User: The target is a bacterial methylated-DNA--protein-cysteine methyltransferase.

Target sequence: MLTLFMDKLATPLGDLLLVADEQGNLRSVEWLEFKERMDRLLGLHYGRQGVELREARDPHGLTRALADYFDGNLGIIDTLPTATGGTEFQRQVWAALRTIPCGETLSYGALAQRLGRPGASRAVGAANGANPISIVVPCHRVIGSAGVLTGYAGGVTRKAWLLRHEGASLRQNQQQLNLI

Starting minibinder: ETPKDILYELLKDNLESALEGDEPYSKDEIDALYELAIYYYKNGKVTKERFNILIALIRELEAQ

A model of the two together, with the target as the first chain:
């Protein structure tokens, strides 16, 4: 049985859900309009052991930390602990995403090269799209195709906003805006 | 729709679309697809019948 704590944060991009475990690790970050996707992923990764989801206020200070990111403390998301399920490859991709500095982007191919798997850009793109922890695991910093498991998560408008908020170069921002 | 149905249908549709494409998948990409299908099966998100369908599609893709 895994006890999880959910809170909601209003942002300029809409309401954001966050889910943390008892140890203060983020397990999910997802836009409210995609709550069904969040529930599906929590069920995929943790449903075998059972999940008890409770509403909570600012679990482990994580809601405030995410609010601080939107208020301009861009580096705070690098400090937030995460825990994921997923395949070994997915976890390797999600860990590699967190190595992309704020204000920078990589192509799927460049990320695949960083992983030591230069022929795996499509698989990297699929794993990027399966990311359960938006923003904190910064899938928005990778340019390329949308995810594999569901249609659209986060949206082109949100991706562009996050990159601009992080100070990514105009040329790189334009390239990402043209990928959809 | 149930979570099992959606996960299976999305992966199956992606594999069928991949089979219509011209570019071969790398070994790393094929391995990731096998790993994902096995992960769905081990977590009870696809039946054995649906798992076998996914494996057959991945084998077709690998043979390209």
């Amino acid at each position: 049985m895994l006890t999880l704590f959910m809170d909601k944060l209003a942002t300029p991009l809409g309401d954001l859900l966050l889910v943390a475990d008892e140890q203060g690790n983020l397990r999910s970050v997802e836009w409210l309009e995609f709550k069904e996707r969040m529930d599906r992923l929590l069920g995929l990764h943790y449903g075998r052991q059972g999940v008890e989801l409770r509403e909570a206020r600012d679990p482990h200070g994580l809601t405030r930390a995410l609010a601080d990111y939107f208020d301009g403390n861009l580096g705070i998301i690098d400090t937030l602990p995460t825990a994921t399920g997923g395949t070994e490859f997915q976890r390797q991709v999600w860990a590699a995403l967190r190595t992309i500095p704020c204000g920078e982007t990589l192509s799927y191919g460049a990320l695949a090269q960083r992983l030591g798997r230069p022929g795996a850009s499509r698989a990297v793109g699929a794993a990027n799209g399966a990311n359960p922890i938006s923003i904190v695991v910064p899938c928005h910093r990778v340019i390329g195709s949308a995810g594999v498991l569901t249609g659209y998560a986060g949206g082109v408008t949100r991706k562009a906003w996050l990159l601009r908020h992080e100070g990514a170069s105009l040329r790189q921002n334009q390239q990402q805006l043209n990928l959809i | 729709e149930t979570p099992k149905d959606i996960l299976y249908e999305l992966l199956k549709d992606n594999l069928e679309s991949a089979l219509e494409g011209d570019e071969p998948y790398s070994k790393d990409e094929i391995d990731a697809l096998y790993e994902l299908a096995i992960y769905y099966y081990k977590n009870g998100k696809v039946t054995k019948e649906r798992f076998n369908i996914l494996i057959a599609l991945i084998r077709e893709l690998e043979a390209q």

All structures and binding outcomes here are computed predictions, with no experimental measurement behind them.

Does the binder edit Leu10Glu make it stickier to the target?

Expert: Yes, it is predicted to be much stickier. In the binder's first helix, Leu10 only grazes target Leu149, whereas glutamate forms a salt bridge with target Arg37. Binder Asp5 also gains a salt bridge to target Arg40, and binder Leu7 reaches target Leu41, though a few contacts elsewhere drop out. The likely benefit is that an underused nonpolar side chain becomes a charge partner for a basic patch. This mutant becomes the running best.

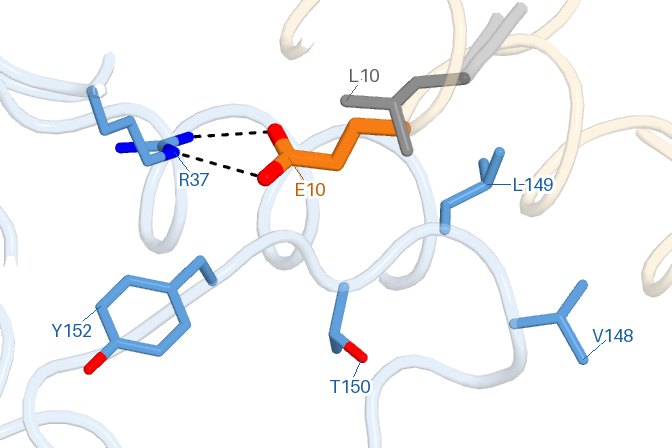
Leu10Glu is shown near target Arg37 and Leu149, with the old side chain gray, the new one orange and target residues blue. These views use one predicted model apiece and draw its polar contacts as dashes; the text counts only contacts that most of the models share.

User: Would Leu7Ile be considered an affinity-maturing change?

Expert: No, it sharply erodes predicted affinity. Leu7, in the binder's first helix, nestles against target Arg40, Leu41 and Leu44. With isoleucine, no reliable binding arrangement emerges. The two side chains are equal in size, but isoleucine branches closer to the backbone, which suggests that shape matters here as well as hydrophobicity. Leu7 stays.

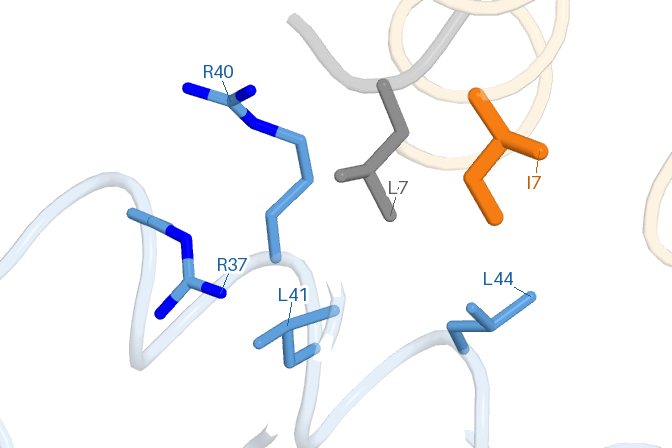
Leu7Ile is shown with target Arg37, Arg40, Leu41 and Leu44.

User: Does the Leu7Gly mutant show enhanced affinity over the running best?

Expert: No, predicted affinity is diminished, so the edit is dropped. Glycine has no side chain to replace leucine's packing, and the binder shifts, losing the bridge from its Glu10 to target Arg37 while picking up a few other contacts. The missing hydrophobic contact and a more flexible helix are both plausible causes.

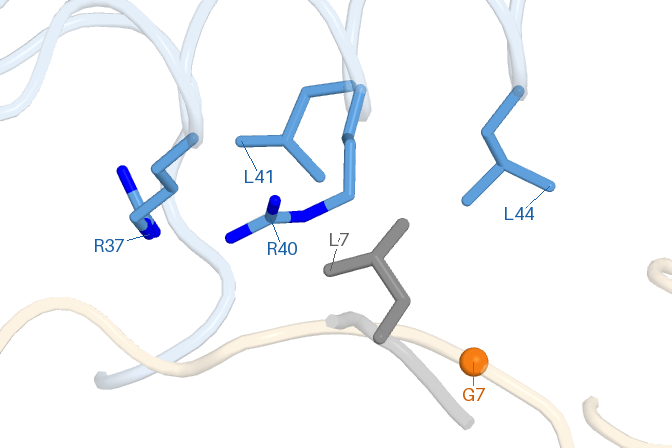
Leu7Gly is shown beside target Arg40, Leu41 and Leu44.

User: Answer with up, down, or flat: how does Leu7Val affect binding?

Expert: Down, and far down, in the prediction. Leucine's fit against the target helix gives way to an uncertain placement, so Leu7 is kept. Like isoleucine, valine branches near the backbone and may sit awkwardly here. Both fare worse than glycine, hinting that an ill-shaped side chain costs more than an absent one.

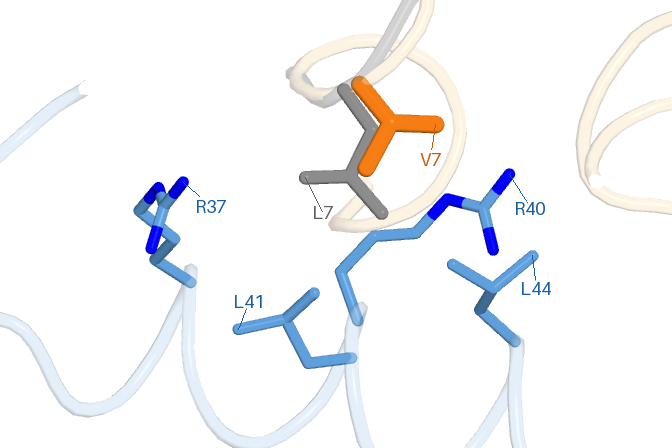
Leu7Val is overlaid on the earlier pose, near target Arg40, Leu41 and Leu44.

User: Does Glu10Trp represent an improvement in binding?

Expert: No, it is a large predicted regression. Tryptophan cannot reproduce glutamate's salt bridge with target Arg37, and the mutant has no convincing docked position. Lost charge, added bulk or both could be responsible. The binder keeps Glu10.

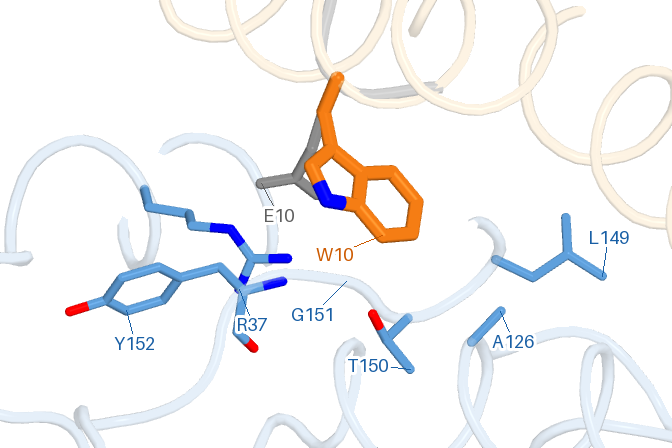
Glu10Trp is overlaid on the earlier pose, near target Arg37, Leu149 and Tyr152.

User: Does Tyr39Lys make the binder stickier?

Expert: No, it is expected to be far less sticky. Tyr39, in the binder's second helix, lies against target Leu44, His45, Gly86 and Thr87, hydrogen bonding to that histidine and to the glycine's backbone. The lysine mutant cannot be placed reliably. A flexible, charged chain is probably a poor substitute for a ring that packs broadly while holding a hydroxyl in position. Tyr39 stays.

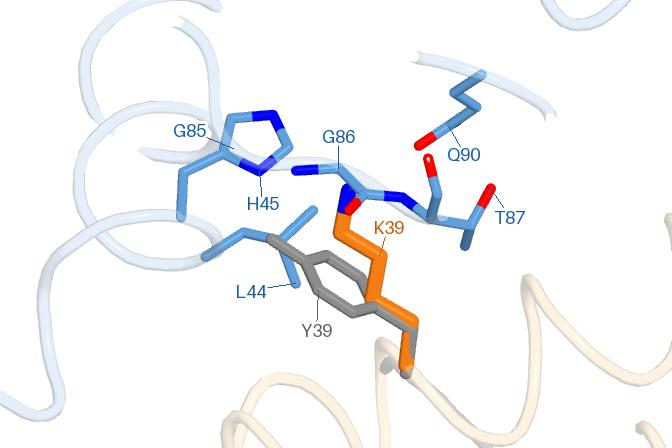
Tyr39Lys is overlaid on the earlier pose, among target Leu44, His45, Gly86 and Thr87.

User: Would Ala18Met together with Glu35Phe mature affinity?

Expert: No, the pair severely erodes computed affinity, and neither edit is kept. Ala18, in the binder's first helix, only brushes target Val148. Glu35, in its second, rests on target Thr87 and hydrogen bonds to the backbone of target Glu88, despite their like charges. With both edits, the binding geometry is uncertain. Phenylalanine would remove that repulsion but forfeit the hydrogen bond, and either larger side chain might crowd its surroundings. Their effects cannot be separated.

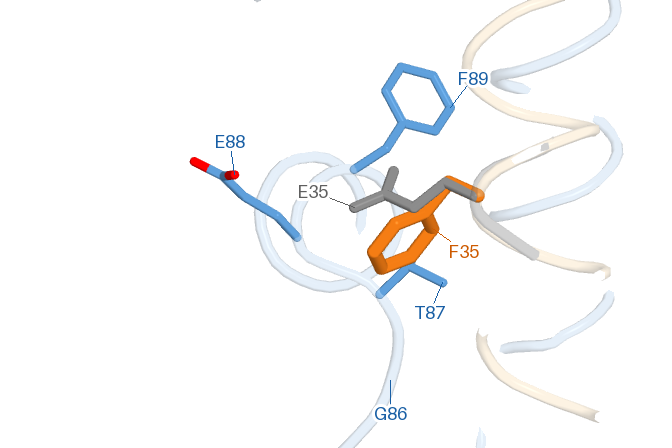
Glu35Phe is overlaid on the earlier pose, beside target Thr87, Glu88 and Phe89.

User: Does the mutant with Leu11Met and Asn43Lys show enhanced affinity over the running best?

Expert: Yes, modelled affinity is enhanced. Position 11, in the binder's first helix, makes no consistent target contact with either side chain. In its second helix, Asn43 leans on target Arg48, whereas lysine lies against target Leu44 and hydrogen bonds to the backbone of target His45. Lysine's long stem and polar tip plausibly suit that double role, though neither edit is tested alone. The gain comes despite losing the salt bridges from binder Asp5 and Glu10. Both edits join the running best.

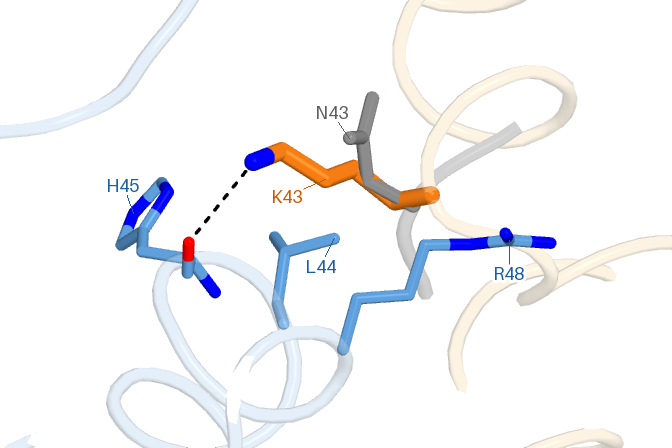
Asn43Lys is shown with target Leu44, His45 and Arg48.

User: Up, down, or flat: how does Glu29Phe affect binding?

Expert: Steeply down, by prediction. Glu29, in the binder's second helix, fits against target Ala120, Arg122 and Ala123, making both a salt bridge to the arginine and a hydrogen bond to its backbone. Phenylalanine's side chain can make neither bond, which probably explains why no dependable complex emerges. Glu29 is retained.

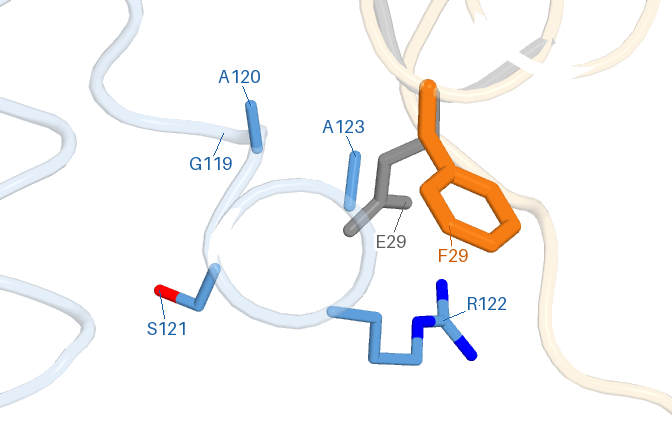
Glu29Phe is overlaid on the earlier pose, near target Ala120, Arg122 and Ala123.

User: Do Asp28Asn and Glu29Asn together improve binding?

Expert: No, they are a major predicted regression. In the binder's second helix, Asp28 pairs with target Arg117, and its neighbour Glu29 with target Arg122. With two neutral amides, the binder's position is unresolved. Losing charge complementarity is a likely cause, perhaps along with the shorter reach at position 29, but each edit's share is unknown. Both acids stay.

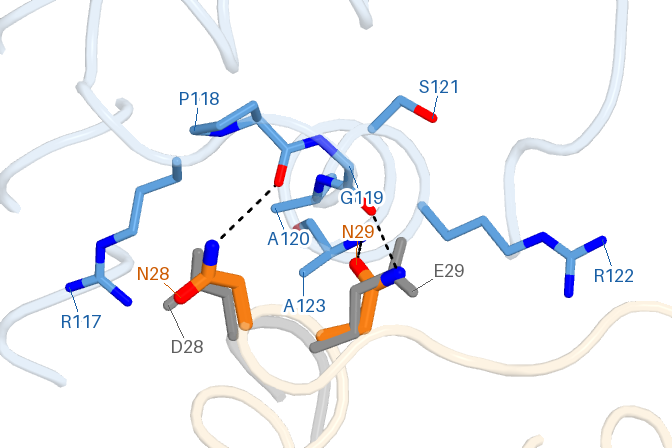
Asp28Asn and Glu29Asn are shown with target Arg117, Ala120 and Arg122.

User: Does Glu23Tyr make the binder stickier?

Expert: No, it is modelled as much less sticky, with no trustworthy placement, and is set aside. Glu23, in the loop between the binder's first two helices, hydrogen bonds to target Arg122 through its own backbone. Tyrosine could in principle do the same, so that contact does not explain the loss. Negative charge near the arginine, or the loop's shape, may matter.

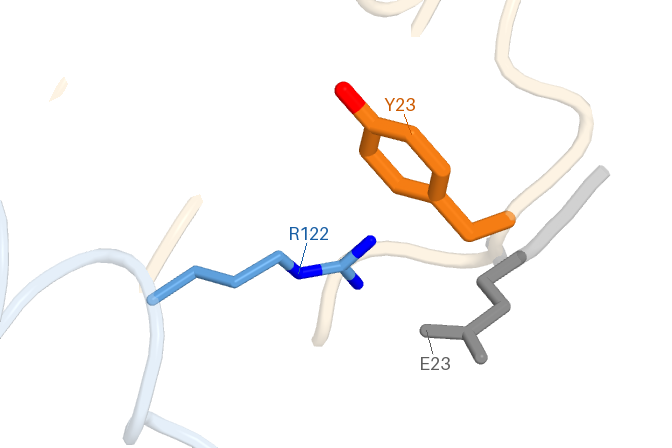
Glu23Tyr is overlaid on the earlier pose, beside target Arg122.

User: Would Tyr25Lys count as affinity-maturing?

Expert: No, it greatly erodes expected affinity. Tyr25, in the same binder loop, lies against target Arg122, while lysine finds no lasting contact. That arginine also loses its hydrogen bond to the backbone of binder Pro24 and its salt bridge with binder Glu29. The ring may hold the arginine in place for those partners, whereas a positive charge would repel it. Tyr25 remains.

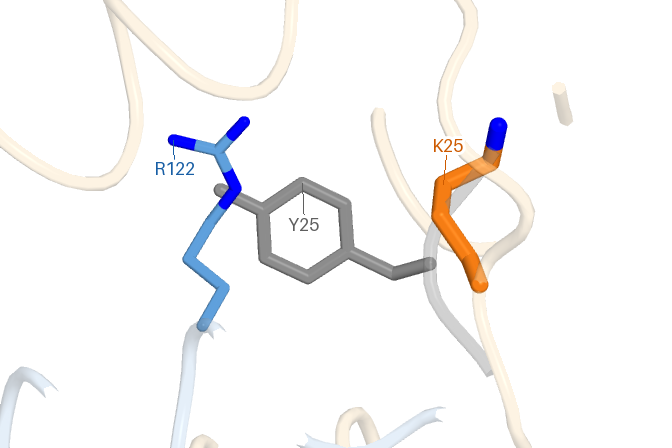
Tyr25Lys is shown with target Arg122.

User: Does Leu36Phe enhance affinity over the running best?

Expert: No, computed affinity is greatly diminished. Leu36, in the binder's second helix, sits against target Thr87, and the phenylalanine mutant has no well-defined binding mode. Since both residues are hydrophobic, the rigid ring may simply be too large for the space. Leu36 stays.

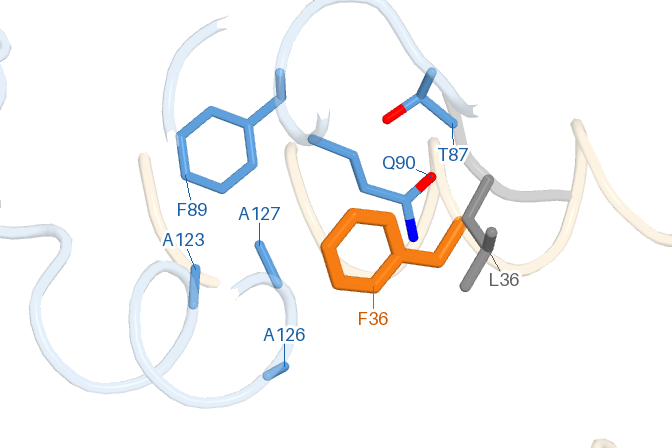
Leu36Phe is shown among target Thr87, Phe89, Gln90 and Ala123.

User: Up, down, or flat: what do Ile6Lys and Leu36Pro do together?

Expert: Down, by a wide predicted margin. Ile6, in the binder's first helix, contacts target Arg40, and binder Leu36 contacts target Thr87, but the double mutant's contacts are uncertain. Lysine would bring like charge toward the arginine, and proline tends to break helices. Either could account for the result, and neither is kept.

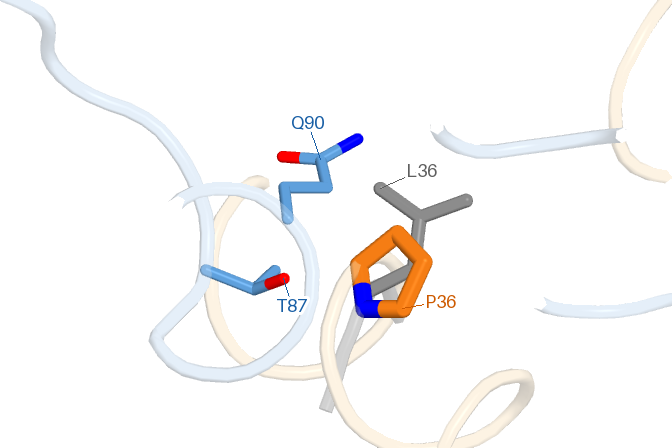
Leu36Pro is overlaid on the earlier pose, near target Thr87 and Gln90.

User: Does Lys45Val represent an improvement in binding?

Expert: Yes, a predicted improvement. In the loop after the binder's second helix, Lys45 touches target Leu44, while valine touches target Arg40 as well. Binder Asp5 regains its salt bridge to that arginine, and binder Ile6 and Leu7 add packing against target Arg37 and Leu41, respectively. Removing a positive charge probably lets the binder settle against this basic helix. This mutant is now the running best.

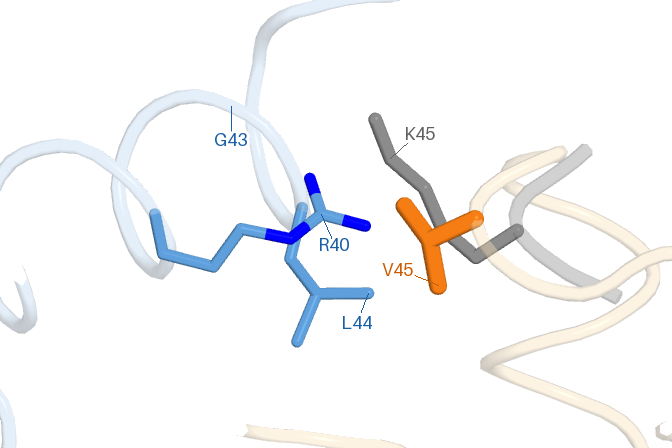
Lys45Val is shown with target Arg40, Gly43 and Leu44.

User: Does Asp28Glu make the binder stickier?

Expert: No, it is predicted to be about equally sticky. The longer acid gives up aspartate's packing and salt bridge with target Arg117 and only skims target Ala120, while binder Ser26 gains packing against target Gly119. The bridge may be dispensable, or the new contact may offset its loss. The running best keeps Asp28.

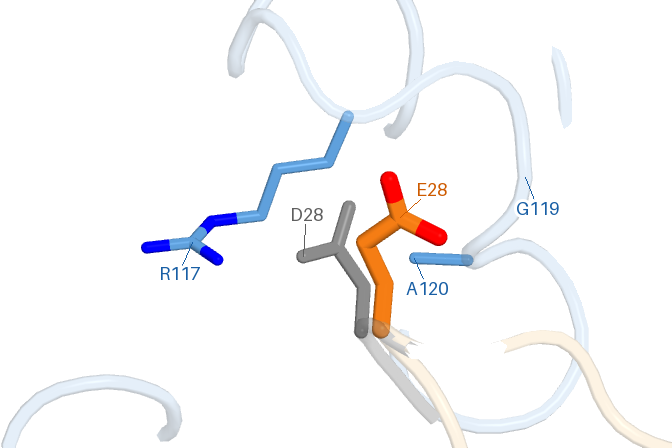
Asp28Glu is shown with target Arg117, Gly119 and Ala120.

User: Would Val45Glu be considered an affinity-maturing change?

Expert: No, predicted affinity stays flat, and Val45 is retained. Glutamate still touches target Leu44 and replaces valine's packing against target Arg40 with a salt bridge. Binder Asp5 loses its own bridge to that arginine, so the edit may largely swap one partner for another, even with new contacts from binder Pro3 and Lys4.

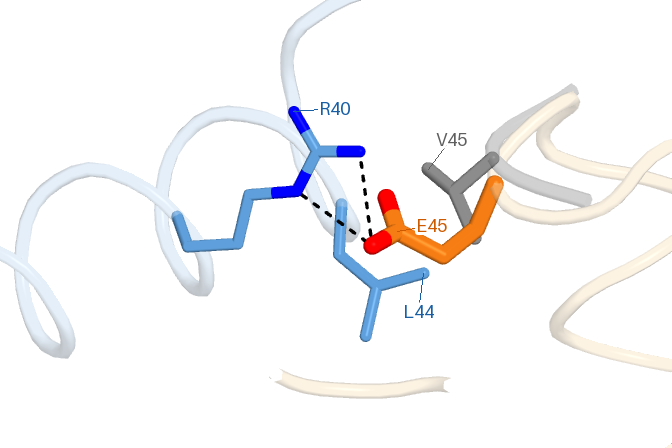
Val45Glu is shown with target Arg40 and Leu44.

User: Which design is best overall, and what does this target want from a binder?

Expert: The best carries Leu10Glu, Leu11Met, Asn43Lys and Lys45Val, and is predicted to bind far better than the start, with a confidently modelled interface.

Final sequence: ETPKDILYEEMKDNLESALEGDEPYSKDEIDALYELAIYYYKKGVVTKERFNILIALIRELEAQ

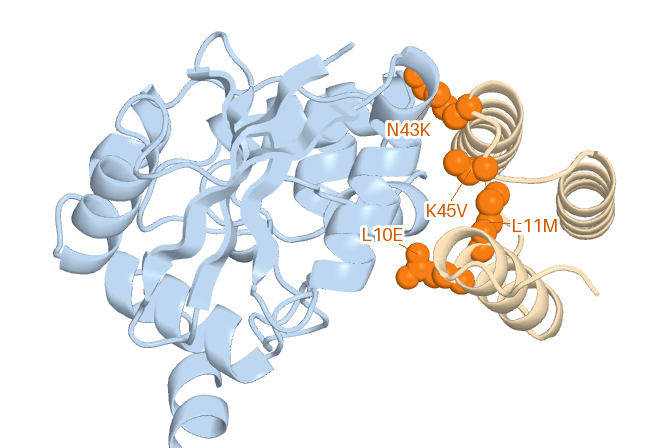
The final complex is shown with the target pale blue, the binder pale orange and side chains that differ from the start as orange spheres.

Along the target helix bearing Arg37, Arg40, Leu41 and Leu44, the predictions favor hydrophobic packing bordered by acids. On the binder, that means leucine at 7, glutamate at 10, and valine or glutamate rather than lysine at 45. Lysine at 43 is favored in combination with methionine at 11.

Around target Gly86 to Phe89, they favor keeping the binder's Tyr39 for packing and hydrogen bonds, and its Leu36 for fit. Binder Glu35 also hydrogen bonds here, though its contribution is not isolated. At target Arg122, they favor the binder's aromatic Tyr25 and acidic Glu29, with Glu23 in the loop, while binder position 28 accepts either acid.

The predictions disfavor glycine or early-branching side chains at binder position 7, lysine in place of Tyr25 or Tyr39, aromatic rings at 10, 23, 29 or 36, and neutralizing 28 and 29 together.